# Reading an antibody interface on the TrfB repressor

The surface this antibody covered was a patch of helices and loops on a Pseudomonas TrfB transcriptional repressor protein domain-containing protein. Exposed leucine, isoleucine and valine side chains lay among charged and polar ones, with a loop near the N-terminus alongside.

The target sequence, possibly a single domain of the protein, was: MTTLQIMSALEFDEQKHKLRTLSAQTNQLARLVLVDGLNNTKAAEIVGMSRQNVNGAMNRVKALLADMPADYVYVKEWMPAKMATEVRAKLKAQKVKNVSGENKSNICK

The starting binder, an antibody Fv with heavy and light variable domains, was: VH: EVTLKESGPALVKPTQTLTLTCTFSGFSMSGRGIGAGWIRQPPGKALEWLANIYSSDVKIYNPSLKNRLTISKDTSKNQVVLTMTNMDPVDTATYYCARLYHGVFVVWGQGTMVTVSS VL: DIQMTQSPSSLSASVGDRVTITCLASEDIDNYLAWYQQKPGKAPKLLIYAADNLQSGVPSRFSGSGSGTDYTLTISSLQPEDFATYYCQQYLSSSDTFGGGTKVEIK

In silico complex, binder last:
């Protein structure tokens, strides 16, 4: 269970305006995962979302909370060094303004 | 530091409604990753999950018992309440409340024995 | 609904023995598995979460392993205070499910 840093209900409410374009179902899903700390599968079952859709829905939530377009995903994977160099070069060419960093709020103690 | 304590009647007659209160300290239901659940254990038998309530006020019930169970919380009083209708002698058990953290029952109350008999 | 089959239902062992308890899930539970210890007359106590993470304050002789559908609790050197019933629990799905328990008796 090393995925997303969780937040208090108050912290979530302060940021939920970033999720205003998402459905009520996806907003409820986001709260279950980010506030209640539930895994994606349990949260999807609770809100009536298919297991096939939950990862995509949560990726959109994470992107919007990071002030990124909803079709962006955060990736953290081991890969060959040559591949990493190519990925970094492509990301630099597509550079997107980052209004706020997840690191300011991502550590749960 | 974190504690939970169950309270309610020790003896209930068949058909009556059982109401159990879990009073807790050392944490808030508005905290991160927090919830509460109820689990029961008939004498000499395995644990059986009953219901969970999360800080978001989402409530989930054991499907085999869902029409008999109601769970609620009062965050200002640090309480979670379980109501179970139409009690029967087979419902005789020790009832536990427990703190949920990231979906795991991390701290349990001492339990309260409820006997259902005429 | 995910069924949890725990084995053995009981066992007897001597102090110092290595004890292994298994828990089989009816479908892949992606390491969303917890182990609890319950001593007679007392509430359960969390030992292990996320299949292999030892809860704070739990002796290091306890360990968890497994993946997918097959999970194992190991006590590397059984102590007299380990006389208890052990339960696994899956928390992947919306319905939490406990195994039937394993009673460990000290010879």

All structures and effects described here were computed from models of the interface, and none was measured. Numbering runs sequentially along each chain.

At the start, the heavy chain's binding loops (CDRs) covered the target's Ile6 to Glu11 region and the area around its Asp36 and Leu38, and reached its Ile46. The light chain met target Asn39, Thr41, Lys42, Glu45 and Arg51. Each trial made one or more replacements in the best design so far, called the template, and was compared with it.

## Trial 1: heavy S56T

Heavy Ser56, in CDR-H2, lay against target Arg31 and hydrogen-bonded to target Asp36 through both backbone and side chain. The computed read on S56T was a probable gain in affinity, and the variant became the template.

Thr56 kept the side-chain bond and packed against Asp36, although the backbone bond and the Arg31 contact went. Threonine retains serine's hydroxyl and adds a methyl group, which may have given a closer fit.

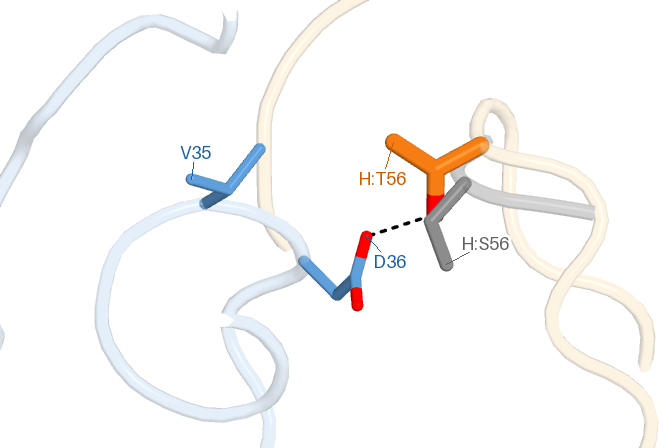
Heavy S56T near target Val35 and Asp36, with the old binder laid onto the new pose, the old side chain gray, the new one orange and target residues blue. Only one of the repeated predictions is pictured each time, with dashes for its possible hydrogen bonds; the description keeps to bonds found in a majority of the models.

## Trial 2: light D30M

Light Asp30, in CDR-L1, only grazed target Met1. Next to the template, the D30M variant was predicted to bind about equally well, and it was not kept.

Met30 merely brushed target Thr41. The position probably sat too far out on the rim for its charge to matter much.

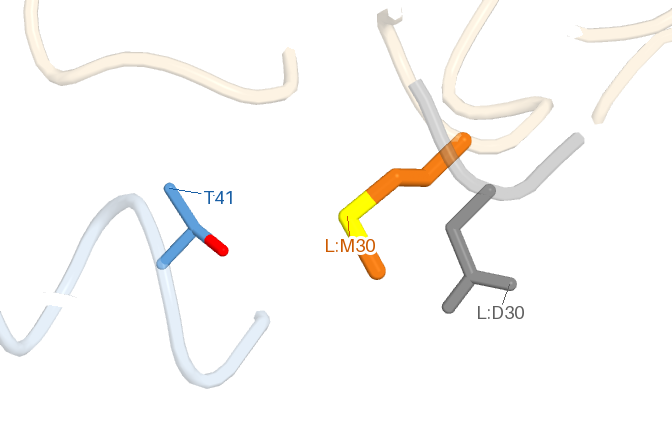
Light D30M beside target Thr41.

## Trial 3: heavy Y54H

Heavy Tyr54, in CDR-H2, rested on target Leu38. The modelled verdict on Y54H was a loss, so tyrosine stayed.

His54 still touched Leu38, so the contacts alone did not explain the result. A smaller, more polar ring may have been a poorer partner for leucine.

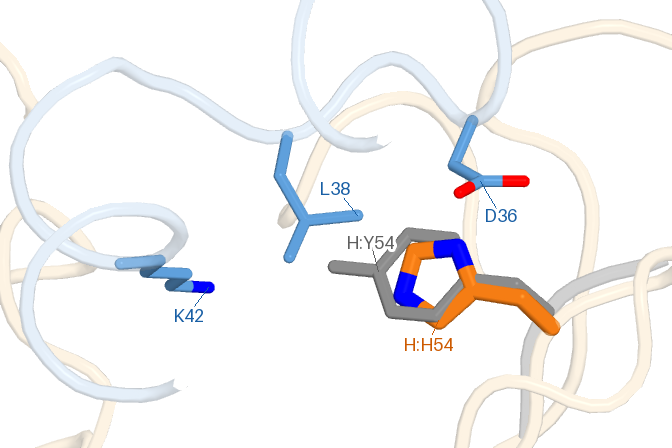
Heavy Y54H with target Asp36, Leu38 and Lys42.

## Trial 4: light L92T

Light Leu92, in CDR-L3, touched target Thr41 and hydrogen-bonded through its backbone to target Asn39. Under L92T, predicted binding was essentially unaffected, and the template stood.

Thr92 kept the Thr41 contact and exchanged the Asn39 bond for one between its backbone and that of target Lys42. Elsewhere, heavy His102 reached target Gly37, and the light Ser94 backbone bonded to Lys42. A position that works largely through its backbone can plausibly accept different side chains.

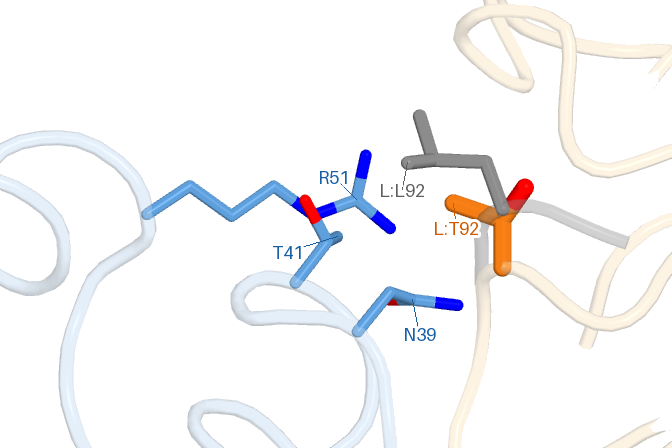
Light L92T with target Asn39, Thr41 and Arg51.

## Trial 5: light N31T + S93R + D96I

Light Asn31, in CDR-L1, scarcely reached target Met1. In CDR-L3, the Ser93 backbone hydrogen-bonded to target Lys42, and Asp96 formed a salt bridge with the same lysine. The prediction for this trio read as a large loss in affinity, and it was dropped.

The variant could not be placed reliably on the target. Removing an acid and adding an arginine near Lys42 probably made the loop less hospitable to a positive charge, but no single replacement could be blamed.

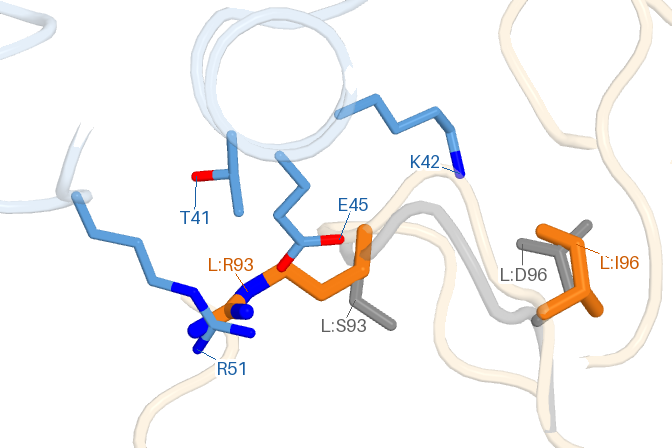
Light S93R + D96I laid onto the earlier design's pose, near target Thr41, Lys42, Glu45 and Arg51.

## Trial 6: light S94E

Light Ser94, in CDR-L3, sat against target Glu45 and hydrogen-bonded to it through backbone and hydroxyl. Compared with the template, the S94E variant was expected to bind far worse, and serine remained.

No dependable pose emerged. The likely trouble was that a hydrogen-bond donor had become a negative charge facing another negative charge.

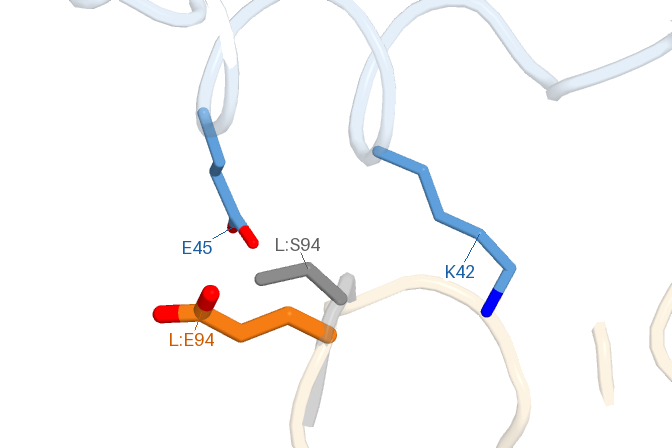
Light S94E laid onto the earlier design's pose, beside target Lys42 and Glu45.

## Trial 7: light Y32R

Light Tyr32, in CDR-L1, leaned on target Asn39. For Y32R, the computed verdict was a large loss, and the replacement was discarded.

The model was too uncertain to show new contacts. An aromatic ring offers a neighbouring amide a flat, rigid surface, which a flexible, charged arginine may have failed to supply.

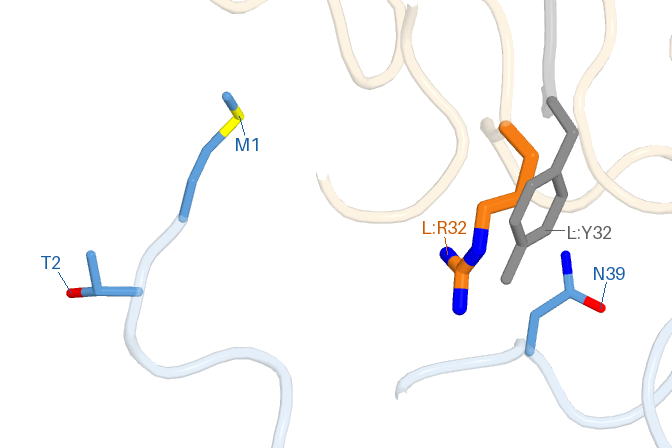
Light Y32R with target Met1, Thr2 and Asn39.

## Trial 8: heavy R32L

In the template, heavy Arg32 of CDR-H1 touched target Ile6 and Gly37 and hydrogen-bonded to the backbone of target Val33 and Leu34. Under R32L, modelled binding was worse, so arginine was retained.

The variant's placement was unreliable. A leucine side chain cannot donate hydrogen bonds and has less reach than arginine, which could account for the loss.

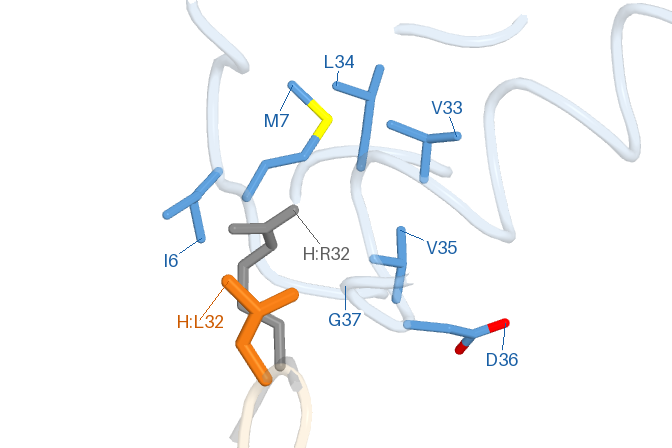
Heavy R32L with target Ile6, Met7 and the stretch from Val33 to Gly37.

## Trial 9: heavy Y54V + heavy V58M + light L92V

In CDR-H2, heavy Tyr54 contacted target Leu38, and heavy Val58 contacted target Leu32 and Asp36. Light Leu92 met target Asn39 and Thr41. The computed read on the combination was a steep fall in affinity, and the template was unchanged.

There was no trustworthy pose to inspect. Shrinking one CDR-H2 side chain while lengthening another may have spoiled the loop's fit, though the effects of the three replacements could not be separated.

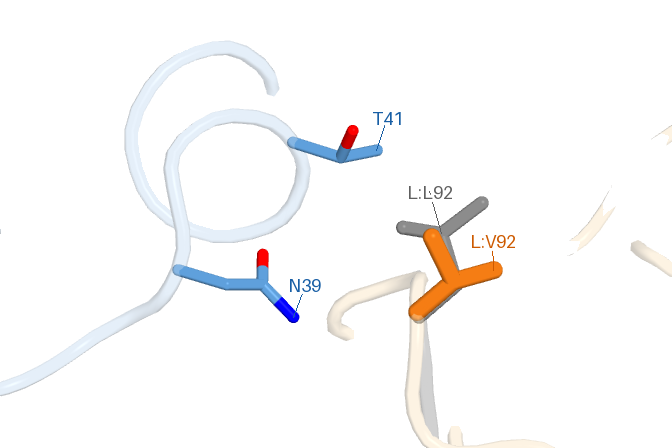
Light L92V laid onto the earlier design's pose, beside target Asn39 and Thr41.

## Trial 10: heavy I60W

Heavy Ile60, in CDR-H2, made a hydrophobic contact with target Ile46. Next to the template, the I60W variant was predicted to bind far worse, and it was set aside.

The complex had no well-defined arrangement. Tryptophan is also hydrophobic, but its double ring was probably too bulky for the space.

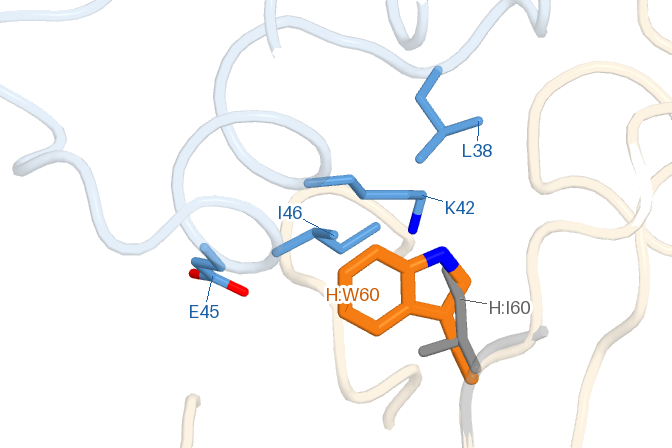
Heavy I60W laid onto the earlier design's pose, among target Leu38, Lys42, Glu45 and Ile46.

## Trial 11: heavy I60L

Heavy Ile60, still against target Ile46, was here replaced by leucine. The modelled verdict was a gain, and I60L joined S56T in the template.

Leu60 kept the Ile46 contact while the pose shifted, and the backbone of light Asp28 gained a hydrogen bond to target Arg51. Leucine matches isoleucine in size but branches farther from the backbone, which may have let the antibody settle more comfortably.

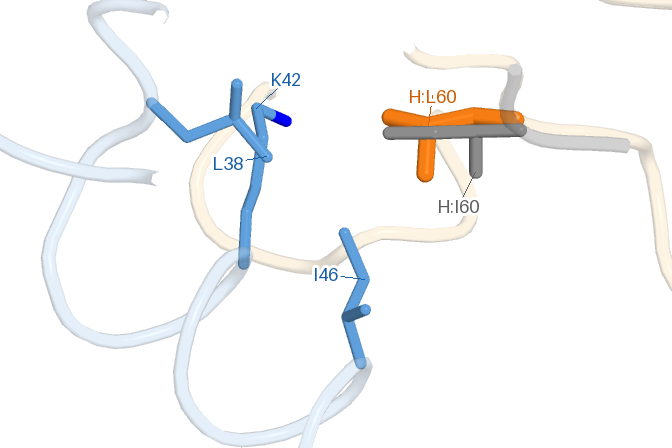
Heavy I60L with target Leu38, Lys42 and Ile46.

## Trial 12: heavy G33H

Heavy Gly33, in CDR-H1, shared a backbone-to-backbone hydrogen bond with target Asp36. Under G33H, predicted binding was worse, and glycine stayed.

His33 found no consistent partner, and the pose moved. Heavy Arg32 lost its contacts with target Val33, Leu34 and Gly37, although heavy Tyr54 and Ser55 gained contacts with Asp36. Having no side chain probably let glycine bring this loop close to the target's backbone.

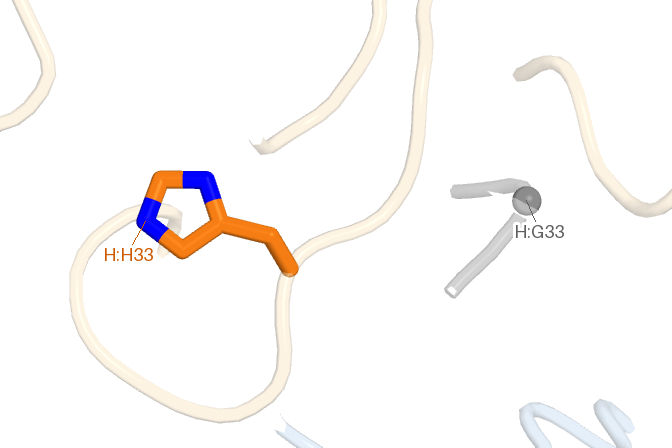
Heavy G33H, with the old binder laid onto the new pose and no target residue near enough to draw.

## Trial 13: heavy Y54H

Y54H was tried on the template that now carried Leu60, where heavy Tyr54 still rested on target Leu38. Beside that template, the variant was computed to bind worse, and it was not kept.

His54 touched target Asp36 and Leu38 in a shifted pose. Heavy Arg32 traded target Val33, Leu34 and Gly37 for Met7 and a salt bridge with Glu11, while heavy Thr56 reached target Val35. These exchanges gave no clear explanation, but a loss on two templates suggested that histidine itself suited the site less well.

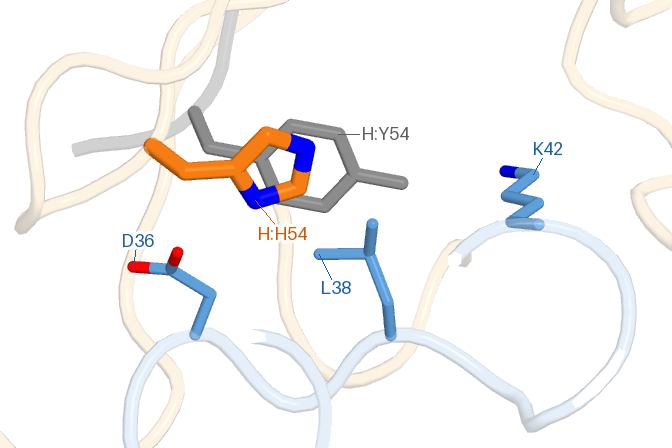
Heavy Y54H near target Asp36, Leu38 and Lys42.

## Trial 14: light S94T

Light Ser94 still touched target Glu45 and hydrogen-bonded to it through backbone and side chain. The modelled read on S94T was a probable gain in affinity, and it entered the template.

Thr94 preserved those interactions and also packed against target Lys42 and Ile46, while heavy Val58 lost touch with target Leu32. The added methyl group probably supplied packing without sacrificing the hydroxyl.

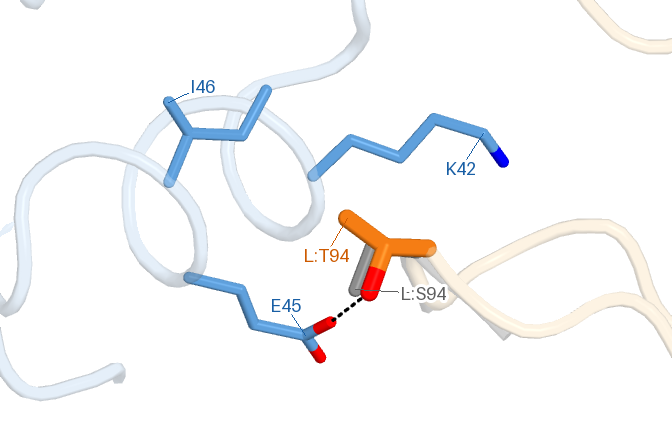
Light S94T with target Lys42, Glu45 and Ile46.

## Trial 15: heavy H102R + heavy V106D + light T94S

In CDR-H3, heavy His102 only skimmed target Gly37, and heavy Val106 had no lasting target contact. Light Thr94, which here reverted to serine, touched target Lys42, Glu45 and Ile46. The predicted verdict was a gain, and all three replacements were carried forward.

Arg102 lay against target Ile6, Asp106 made no consistent contact, and Ser94 held only Glu45. As the pose shifted, heavy Arg32 gained target Ser8 and a salt bridge to target Glu11. Heavy Gly33 moved its backbone bond from target Asp36 to Val35, and heavy Val58 left target Asp36 and Leu38. Since threonine had outranked serine when tested alone, the heavy replacements probably supplied the gain, but neither was isolated.

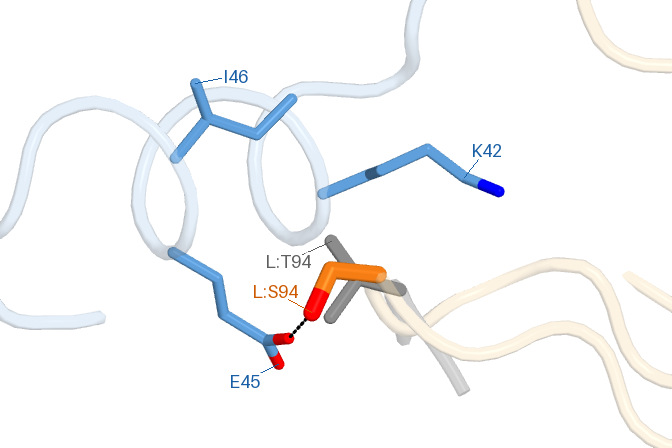
Light T94S with target Lys42, Glu45 and Ile46.

## Trial 16: heavy I34S + heavy T56K + light Y32N

Heavy Ile34, in CDR-H1, lightly brushed target Val35 and Asp36. Heavy Thr56 packed against both and hydrogen-bonded to Asp36, while light Tyr32 leaned on target Asn39. Under these replacements, computed binding was far worse, and none was kept.

Ser34 and Lys56 had no stable target contacts, and light Asn32 hardly reached Asn39. Heavy Ser55 lost its backbone bond to Asp36, and heavy Arg32 and Val58 rearranged their contacts. A looser hold on both Asp36 and Asn39 was a plausible cause, though each replacement's share was unknown. Placing a lysine near an acid had not been enough to create a salt bridge.

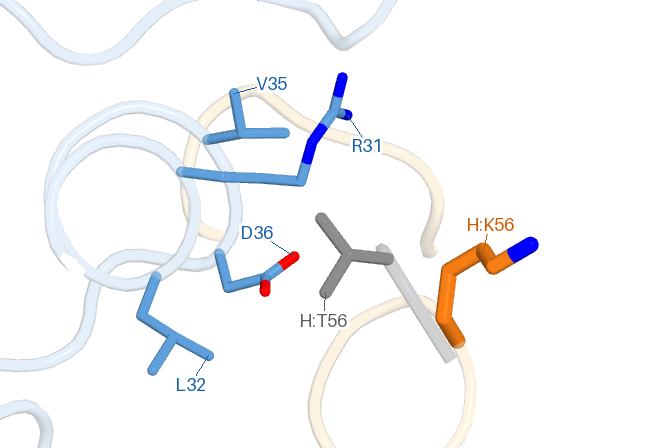
Heavy T56K with target Arg31, Leu32, Val35 and Asp36.

## Trial 17: heavy Y54L + heavy T56Y + light L92D

Heavy Tyr54 touched target Asp36 and Leu38, heavy Thr56 held target Val35 and Asp36, and light Leu92 met target Asn39, Thr41 and Lys42. Next to the template, this variant was predicted to bind about equally well, so the template stood.

Leu54 kept only Asp36. Tyr56 gave up Asp36 but lay against target Ala9, Asp13, Arg31 and Val35, hydrogen-bonding to Asp13 and the Ala9 backbone. Asp92 kept the same partners, now bonding to Asn39 through its side chain. Other contacts came and went, including the loss of light Tyr91's bond to Asn39. The new interactions may simply have offset those surrendered.

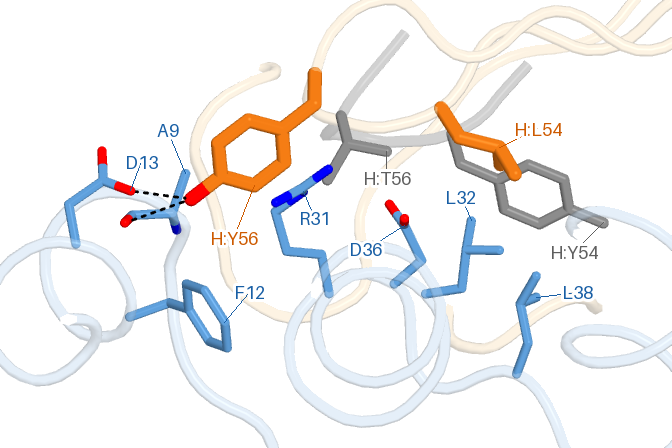
Heavy T56Y + Y54L with target residues including Ala9, Asp13, Arg31, Asp36 and Leu38.

## The resulting design

The best design overall came from trial 15 and ranked far above the start in predicted binding. It carried heavy S56T + I60L + H102R + V106D, with the light chain back at its starting sequence, and its interface was modelled with confidence.

Its sequence was: VH: EVTLKESGPALVKPTQTLTLTCTFSGFSMSGRGIGAGWIRQPPGKALEWLANIYSTDVKLYNPSLKNRLTISKDTSKNQVVLTMTNMDPVDTATYYCARLYRGVFDVWGQGTMVTVSS VL: DIQMTQSPSSLSASVGDRVTITCLASEDIDNYLAWYQQKPGKAPKLLIYAADNLQSGVPSRFSGSGSGTDYTLTISSLQPEDFATYYCQQYLSSSDTFGGGTKVEIK

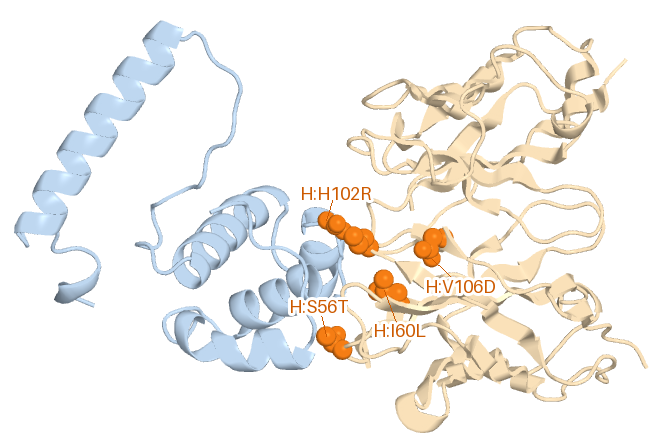
The whole final complex, with the target pale blue, the binder pale orange and side chains that differ from the start as orange spheres.

## What this target wanted from a binder

On the heavy chain, the predictions favored arginine at 32, able to reach target Glu11 or nearby backbone, and glycine at 33 for a close approach. Around target Asp36 and Leu38, they preferred tyrosine to histidine at 54 and threonine to serine at 56, although leucine and tyrosine, respectively, were tolerated in one combination. Against target Ile46, they favored a medium-sized aliphatic side chain at 60, with leucine the best tried. Heavy Arg102 and Asp106 were supported only as part of a group.

On the light chain, they favored tyrosine at 32 against target Asn39 and a small hydroxyl-bearing residue at 94 facing target Glu45, with threonine ahead in the direct comparison. An acid at 96 opposite target Lys42 appeared worth keeping, though it was never changed alone. Light positions 30 and 92 allowed some variation.

The predictions argued against an acid facing Glu45, a bulky ring at heavy 60, histidine at heavy 33, leucine at heavy 32 and arginine at light 32. The single replacements they rewarded kept a residue's chemistry and adjusted its shape.